# Reading an Interface One Mutation at a Time: A Minibinder on a CopG Family Regulator

The target is a CopG family transcriptional regulator from bacteria, a family best known for binding DNA; the chain used here may be only one domain of it.

Target sequence: MEQRIGIVAIIIDRPASVADVNLILHEHADLIVGRMGLPKAAPGIAVISLVVLGYQDKISSLSGKLGQVSGVVCNTVYSKHRVDA

The binder is a 70-residue minibinder.

Starting design: DNIEIDLSAYSKDPLIQEIIRLQIKQLVEPLKQIGVNTDKVKAILDKDAILTLKTSDGRIFTAKQTFKNI

The two are predicted to dock like this:
């Protein structure tokens, strides 16, 4: 079992959902090692990019929770780099 | 889409560069979906971790990359 480095893109096109997204991020802060944000990618649209480090099932669970929030679309890609060979 | 990425002012570490290149490429798709013209994108991350992303329609986006301290 190995940890992965992943990038999670979060598109929020409903401003009322930003608080729900931030709560989920706080609940999973142990996975998050980096963050980049475009708070006004367009009117009413925010984009967050997370660098995550963790087991793939935990990262997938985070992405799934984020994608359940109204107005939120989430996409995950993984680095080819392997951690804990 | 043509994405030119220059990270050399920030880091020459191949792993750091891979992570940030993935991050930038992943940001372009949402911009495209909301109507930004992304036929050509130029992205520069400077030594202070400030990303400047310029798209072919002349829009400029800026962001700061942060990593947790170990």
């Amino acid at each position: 079992m190995e940890q992965r480095i992943g990038i999670v893109a979060i598109i929020i096109d409903r401003p009322a959902s930003v608080a729900d997204v931030n709560l989920i991020l706080h609940e999973h802060a142990d996975l998050i090692v980096g963050r980049m944000g475009l708070p006004k990618a367009a009117p009413g649209i925010a984009v967050i990019s997370l660098v995550v480090l963790g087991y793939q099932d935990k990262i997938s669970s985070l992405s799934g929770k984020l994608g359940q929030v109204s107005g939120v679309v989430c996409n995950t890609v993984y680095s080819k780099h392997r951690v804990d060979a | 889409d043509n994405i030119e990425i220059d990270l050399s002012a920030y880091s020459k570490d191949p792993l750091i560069q891979e992570i940030i290149r993935l991050q930038i490429k992943q940001l372009v798709e949402p911009l495209k979906q909301i109507g930004v013209n992304t036929d050509k994108v130029k992205a520069i991350l400077d030594k202070d971790a400030i990303l400047t992303l310029k798209t072919s329609d002349g829009r400029i986006f800026t962001a700061k990359q942060t990593f947790k301290n170990i």

Nothing here is measured: a model generates each interface, and the effect on binding is predicted by scoring it.

The starting design leans on the target mainly through its first helix. On that helix, L15, I19, L22 and L27 rest against target residues that include I5, I7, V51 and S49, while P30, L31 and I34 cover I11, V47, L38 and the A41 to I45 loop. Polar residues sit among them: E18 bonds to S79 and K80, Q23 to S49, and Q26 to N75. A second patch comes from strands 3 and 4 and the loop after them. There L51, A63 and Q65 meet the target's M36, F61 meets A41, and T66 and K68 pair backbone to backbone with the target's R35 and V33.

In each round, mutations are made to the parent sequence, meaning the best design so far.

## Round 1: P30L and F61N

P30L on helix 1 and F61N on strand 4 are made together. The modelled interface deteriorates badly, and the parent sequence stays as it is. Before the change, P30 rests on the target's I11 and V47, and F61 on A41. Afterwards the model settles on no dependable pose. N61 puts a polar side chain where an aromatic one met alanine, which may contribute, but the two mutations cannot be separated.

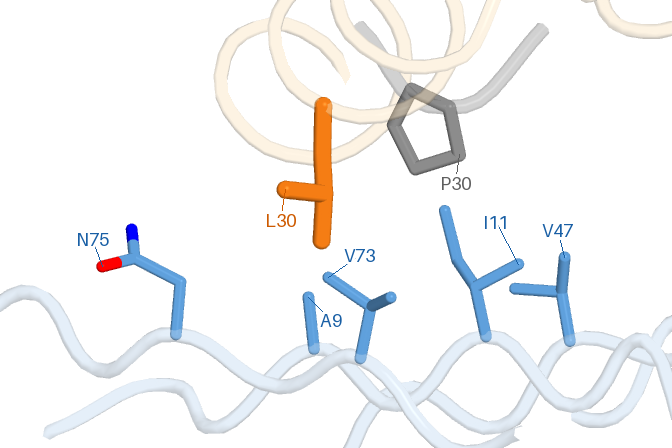
P30L, with the old side chain in gray, the new one in orange and the target's A9, I11, V47, V73 and N75 in blue. The close-ups each come from a single predicted structure, whose polar contacts are dashed; the text goes by what most predictions agree on, which may be fewer bonds.

## Round 2: L27A

L27A shortens a side chain in the middle of helix 1. It brings a large predicted loss and is not kept. L27 packs against the target's S49; A27 has only faint contact with M36 and L38. The binder's Q65 also loses its hydrogen bond to the backbone of R35. The likely reason is size: alanine is too small to fill the space leucine occupied.

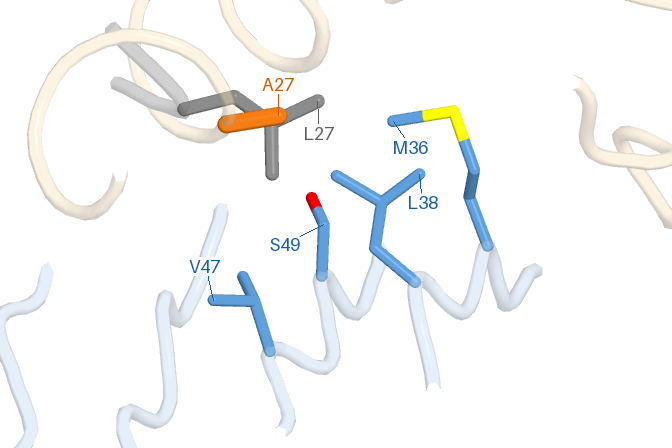
L27A beside the target's M36, L38, V47 and S49.

## Round 3: T66S

T66S trims a methyl group from a loop residue. The predicted effect is close to nil, so the parent sequence is unchanged. T66 pairs with the target's R35 backbone to backbone, and its side chain also bonds to the R35 backbone. S66 keeps the first bond and loses the second. The retained backbone pairing may be why so little changes.

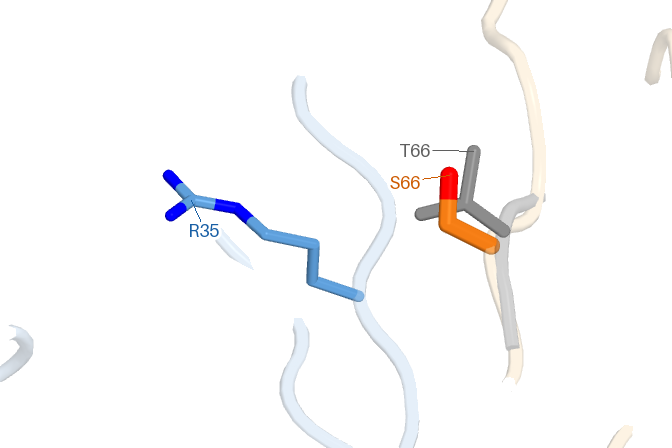
T66S next to the target's R35.

## Round 4: Q26L

Q26L replaces a polar helix 1 residue with a greasy one. Predicted binding holds about level, and the mutation is not carried forward. Q26 touches the target's I7 and A9, and its side chain bonds to the backbone of N75. L26 gives up that bond, keeps I7 and A9, and adds V77. The extra hydrophobic contact plausibly offsets the lost hydrogen bond, although several contacts elsewhere shift as well.

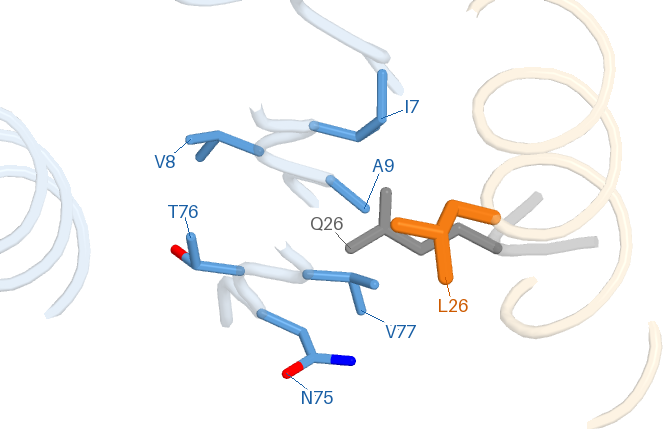
Q26L among the target's I7, V8, A9, N75, T76 and V77.

## Round 5: A63R and K68A

A63R on strand 4 and K68A in the loop are made together. The pair is a far poorer predicted binder, and the parent sequence stands. A63 is a small residue against the target's M36, while K68 packs on V33 and pairs with its backbone. With both changed, no reliable pose remains. Arginine is much bulkier than alanine and charged, so it may not fit beside M36, but K68A could equally share the blame.

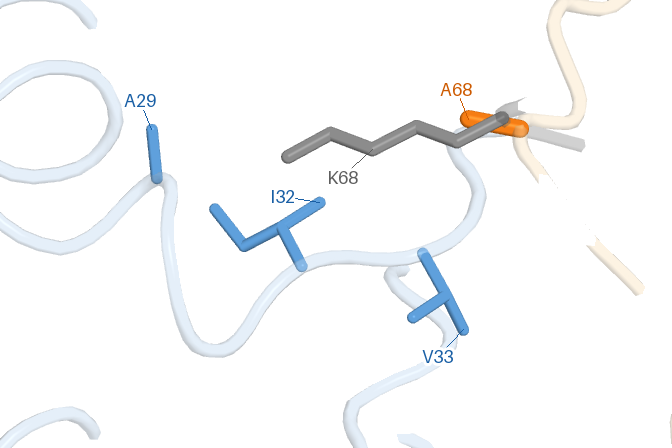
K68A near the target's A29, I32 and V33.

## Round 6: L15S

L15S puts a small polar residue near the start of the helix 1 contact surface. It is predicted to diminish binding, and is dropped. L15 packs on the target's I5 and H81; S15 loses I5 and keeps only a trace of H81. Serine is probably too short and too polar to replace leucine here. New contacts appear elsewhere, from Q26 to V77 for example, but they do not rescue the prediction.

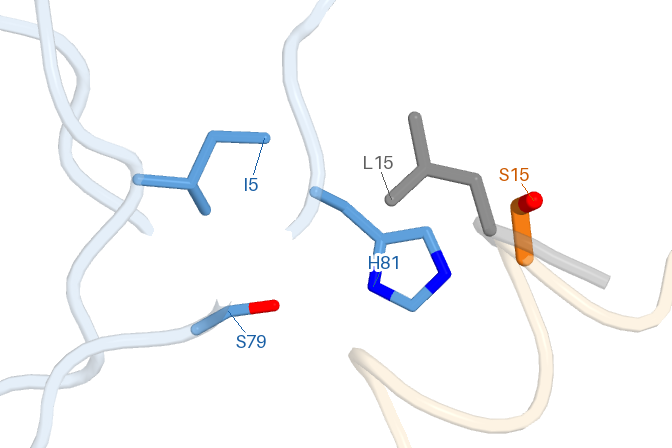
L15S with the target's I5, S79 and H81.

## Round 7: L51Q

L51Q makes a strand 3 residue polar. The predicted effect is strongly negative, and the parent sequence is kept. L51 packs on the target's M36, and with Q51 the model no longer finds a trustworthy pose. A plausible reason is that glutamine's polar end is a poor partner for methionine's greasy side chain.

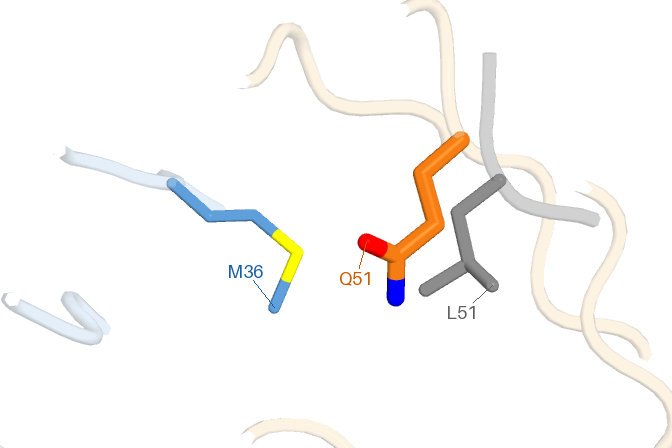
L51Q facing the target's M36.

## Round 8: E18D

E18D shortens an acidic side chain on helix 1 and keeps its negative charge. The modelled interface improves, and D18 joins the parent sequence. The contacts do not explain this. E18 bonds to the target's S79 and to the backbone of K80, whereas D18 shows no steady contact at all. Nearby, L22 gains V77 and I24 gains M36, but L15 loses I5. The gain is best taken as a prediction without a clear cause.

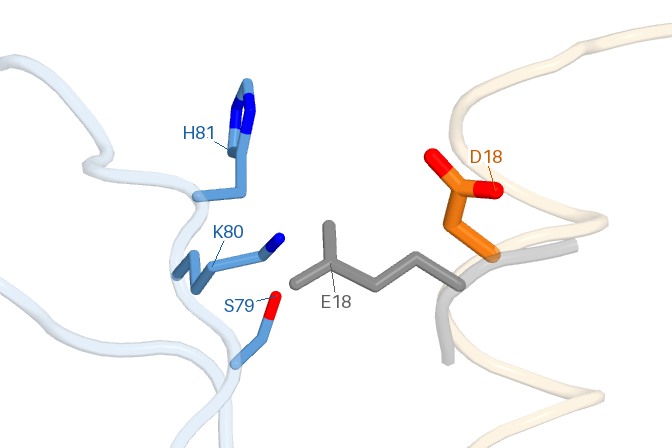
E18D by the target's S79, K80 and H81.

## Round 9: L15F and F67L

L15F on helix 1 and F67L in the loop are made together. The double mutant is a better predicted binder, and both changes are carried forward. In the parent sequence L15 touches only H81 of the target; F15 reaches both I5 and H81, perhaps because its aromatic ring is larger. At the other site, F67 packs on V33, G34 and V51, and L67 keeps V33 and V51 but loses G34. The contacts look more favorable at position 15, yet nothing here isolates either mutation.

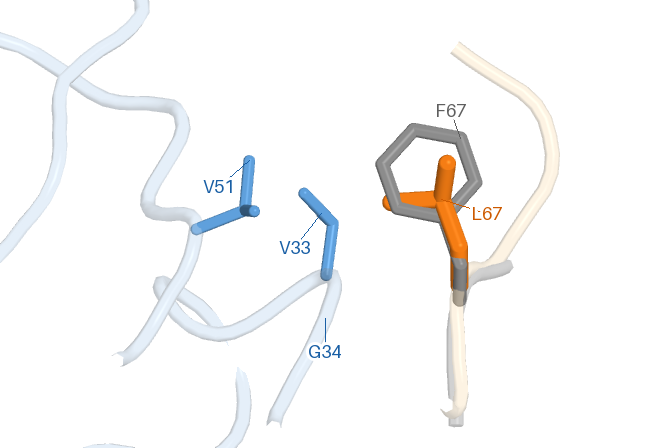
F67L against the target's V33, G34 and V51.

## Round 10: L67D

L67D swaps a greasy loop residue for a charged one. Predicted binding barely moves, and L67 stays in the parent sequence. L67 packs on the target's V33 and V51. D67 loses both and instead pairs with G34 backbone to backbone, while neighboring K68 loses its contacts with I32 and V33. L27 and L45 gain contact with M36, which may help balance the account.

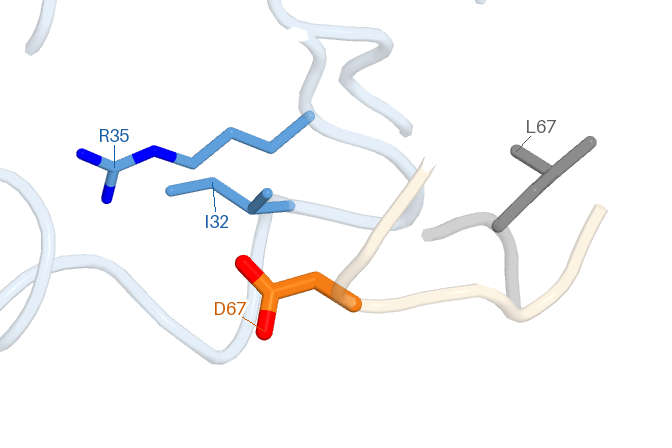
L67D with the target's I32 and R35, the old binder laid onto the new pose.

## Round 11: Q23I

Q23I removes a polar side chain from the middle of helix 1. It causes a large predicted loss and goes no further. Q23 packs on the target's I7, M36 and V51, while its side chain and its own backbone both bond to S49. With I23, no convincing pose survives. Isoleucine's side chain cannot form hydrogen bonds, which may be the problem.

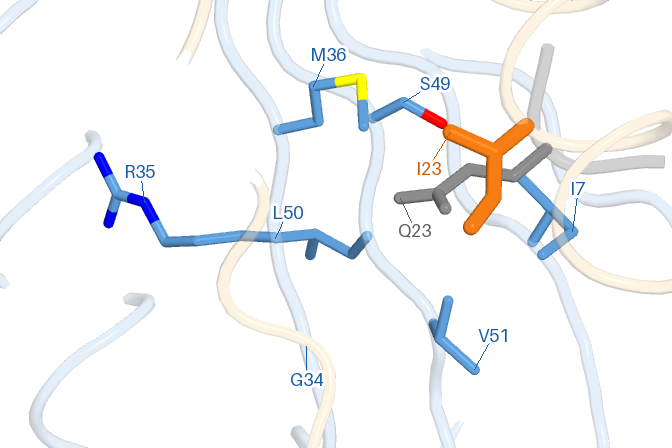
Q23I surrounded by the target's I7, G34, R35, M36, S49, L50 and V51.

## Round 12: Q23M

Q23M tests the same position with a longer, more flexible hydrophobic residue. The modelled interface again deteriorates badly, and Q23 remains. The same contacts with I7, M36, V51 and S49 are at stake, and again the pose cannot be trusted. Methionine is closer to glutamine in length, so the two rounds together suggest that polarity matters here more than shape.

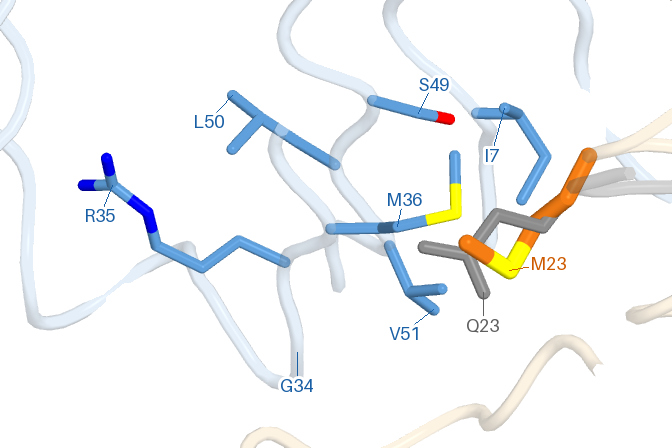
Q23M in the same setting: the target's I7, G34, R35, M36, S49, L50 and V51.

## Round 13: D18S

D18S takes away the negative charge at position 18. It is predicted to diminish binding, so D18 stays. In the current parent sequence D18 hydrogen-bonds to the target's H81, a contact absent when aspartate first appeared. S18 makes no steady contact. Losing the charge beside a histidine, which can itself be positively charged, may explain part of the loss. Q65 and K68 also lose side-chain bonds to the target's backbone.

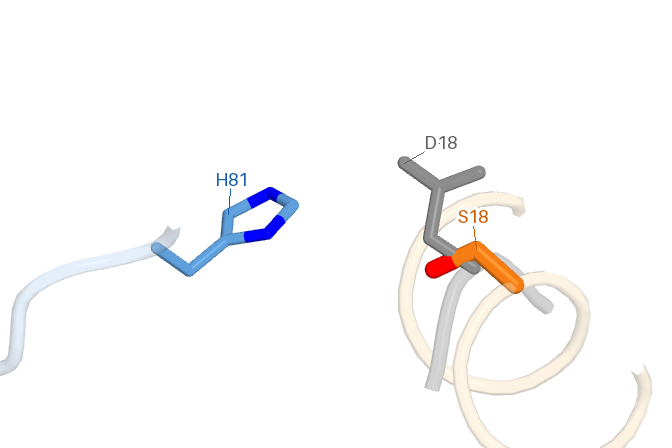
D18S at the target's H81.

## Round 14: P30A

P30A returns to position 30 on helix 1 with a small residue. The prediction is a gain, and A30 enters the parent sequence. P30 packs on the target's I11 and V47; A30 keeps I11 and loses V47, while the binder's I34 gains I11. The smaller side chain may let I34 take up some of the contact.

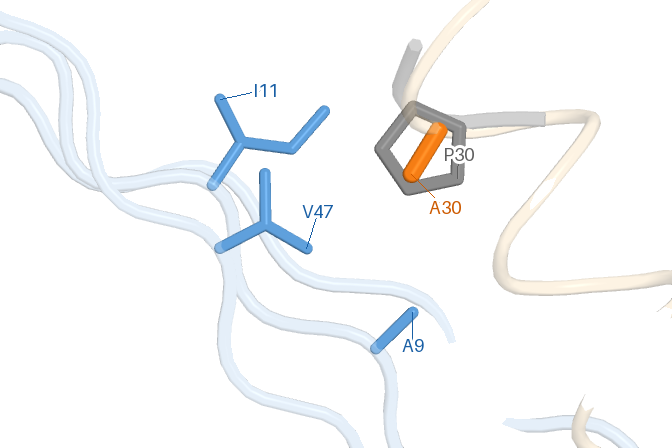
P30A over the target's A9, I11 and V47.

## Round 15: Q65D

Q65D exchanges a neutral amide for a shorter, negatively charged side chain in the loop. The result is a poorer predicted binder, and Q65 is retained. Q65 packs on the target's M36 and bonds to the backbone of R35. D65 still packs on M36 but loses the bond, perhaps because it is shorter. Q26 gains bonds to I7 and N75, which do not make up the difference.

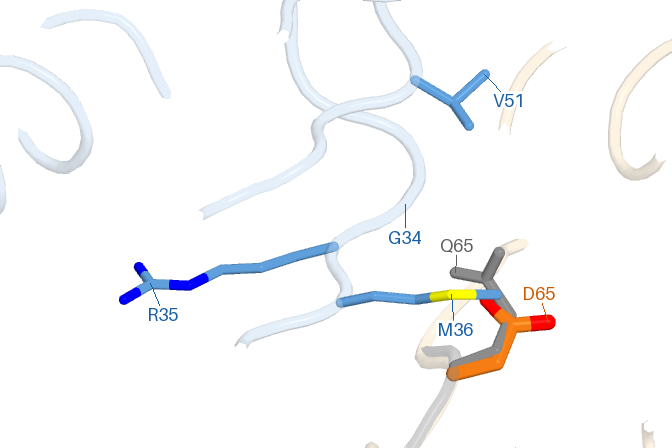
Q65D near the target's G34, R35, M36 and V51.

## Round 16: A63G and K68M

A63G on strand 4 and K68M in the loop are made together. The predicted effect is negative, and the parent sequence is unchanged. G63 has only marginal contact with the target's G37 and L38 in place of A63's packing on M36. M68 still packs on V33 and pairs with its backbone, but loses the side-chain bond to the backbone of I32, as expected for a side chain without lysine's charged amine. Either change could be responsible.

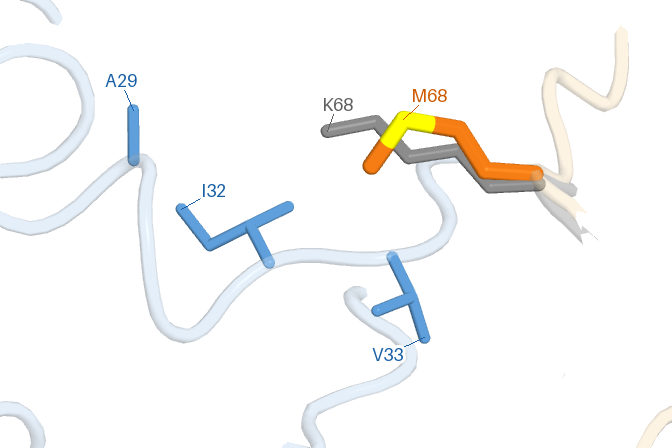
K68M by the target's A29, I32 and V33.

## The final design

The best design combines E18D, L15F, F67L and P30A, and is predicted to bind far better than the starting design.

Final design: DNIEIDLSAYSKDPFIQDIIRLQIKQLVEALKQIGVNTDKVKAILDKDAILTLKTSDGRIFTAKQTLKNI

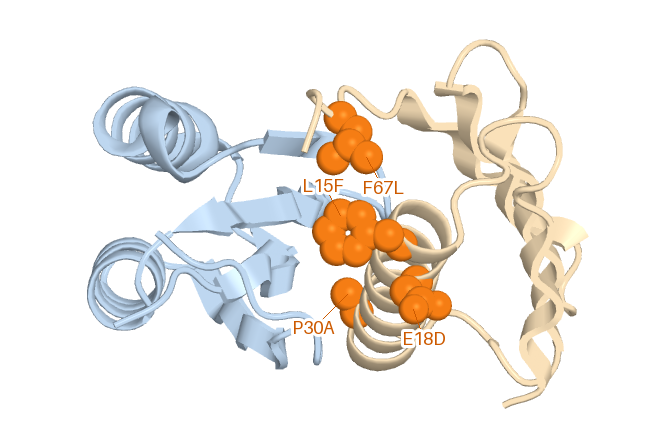
The whole final complex, with the target in pale blue, the binder in pale orange and the side chains that differ from the start as orange spheres.

## What this target wants from a binder

The predictions favor a mostly greasy helix with a few well-placed polar residues. L27 needs its bulk, since alanine costs a great deal. Position 15 wants a large hydrophobic side chain over I5 and H81: serine does worse, and phenylalanine does well, though only in company with F67L. Position 30 favors alanine over proline; leucine there fails only alongside F61N, so its own effect is unknown.

Among the polar positions, Q23 is the one to protect, because both hydrophobic replacements fail badly. Q26 is more forgiving and accepts leucine. Position 18 favors aspartate over both glutamate and serine, though the contacts only partly show why.

On the second patch, L51 should stay greasy against M36, and Q65 should keep its reach to the R35 backbone. T66 tolerates serine, and position 67 takes leucine or aspartate about equally. A63 and K68 are best left alone: both pairs of changes there do worse, though neither pair shows which residue matters more. I19, L22, L31 and I34 also line the final interface, but they are never mutated, so their importance is inferred from contacts alone.

The main things to avoid are polar swaps at greasy contacts such as L15 and L51, and greasy swaps at Q23.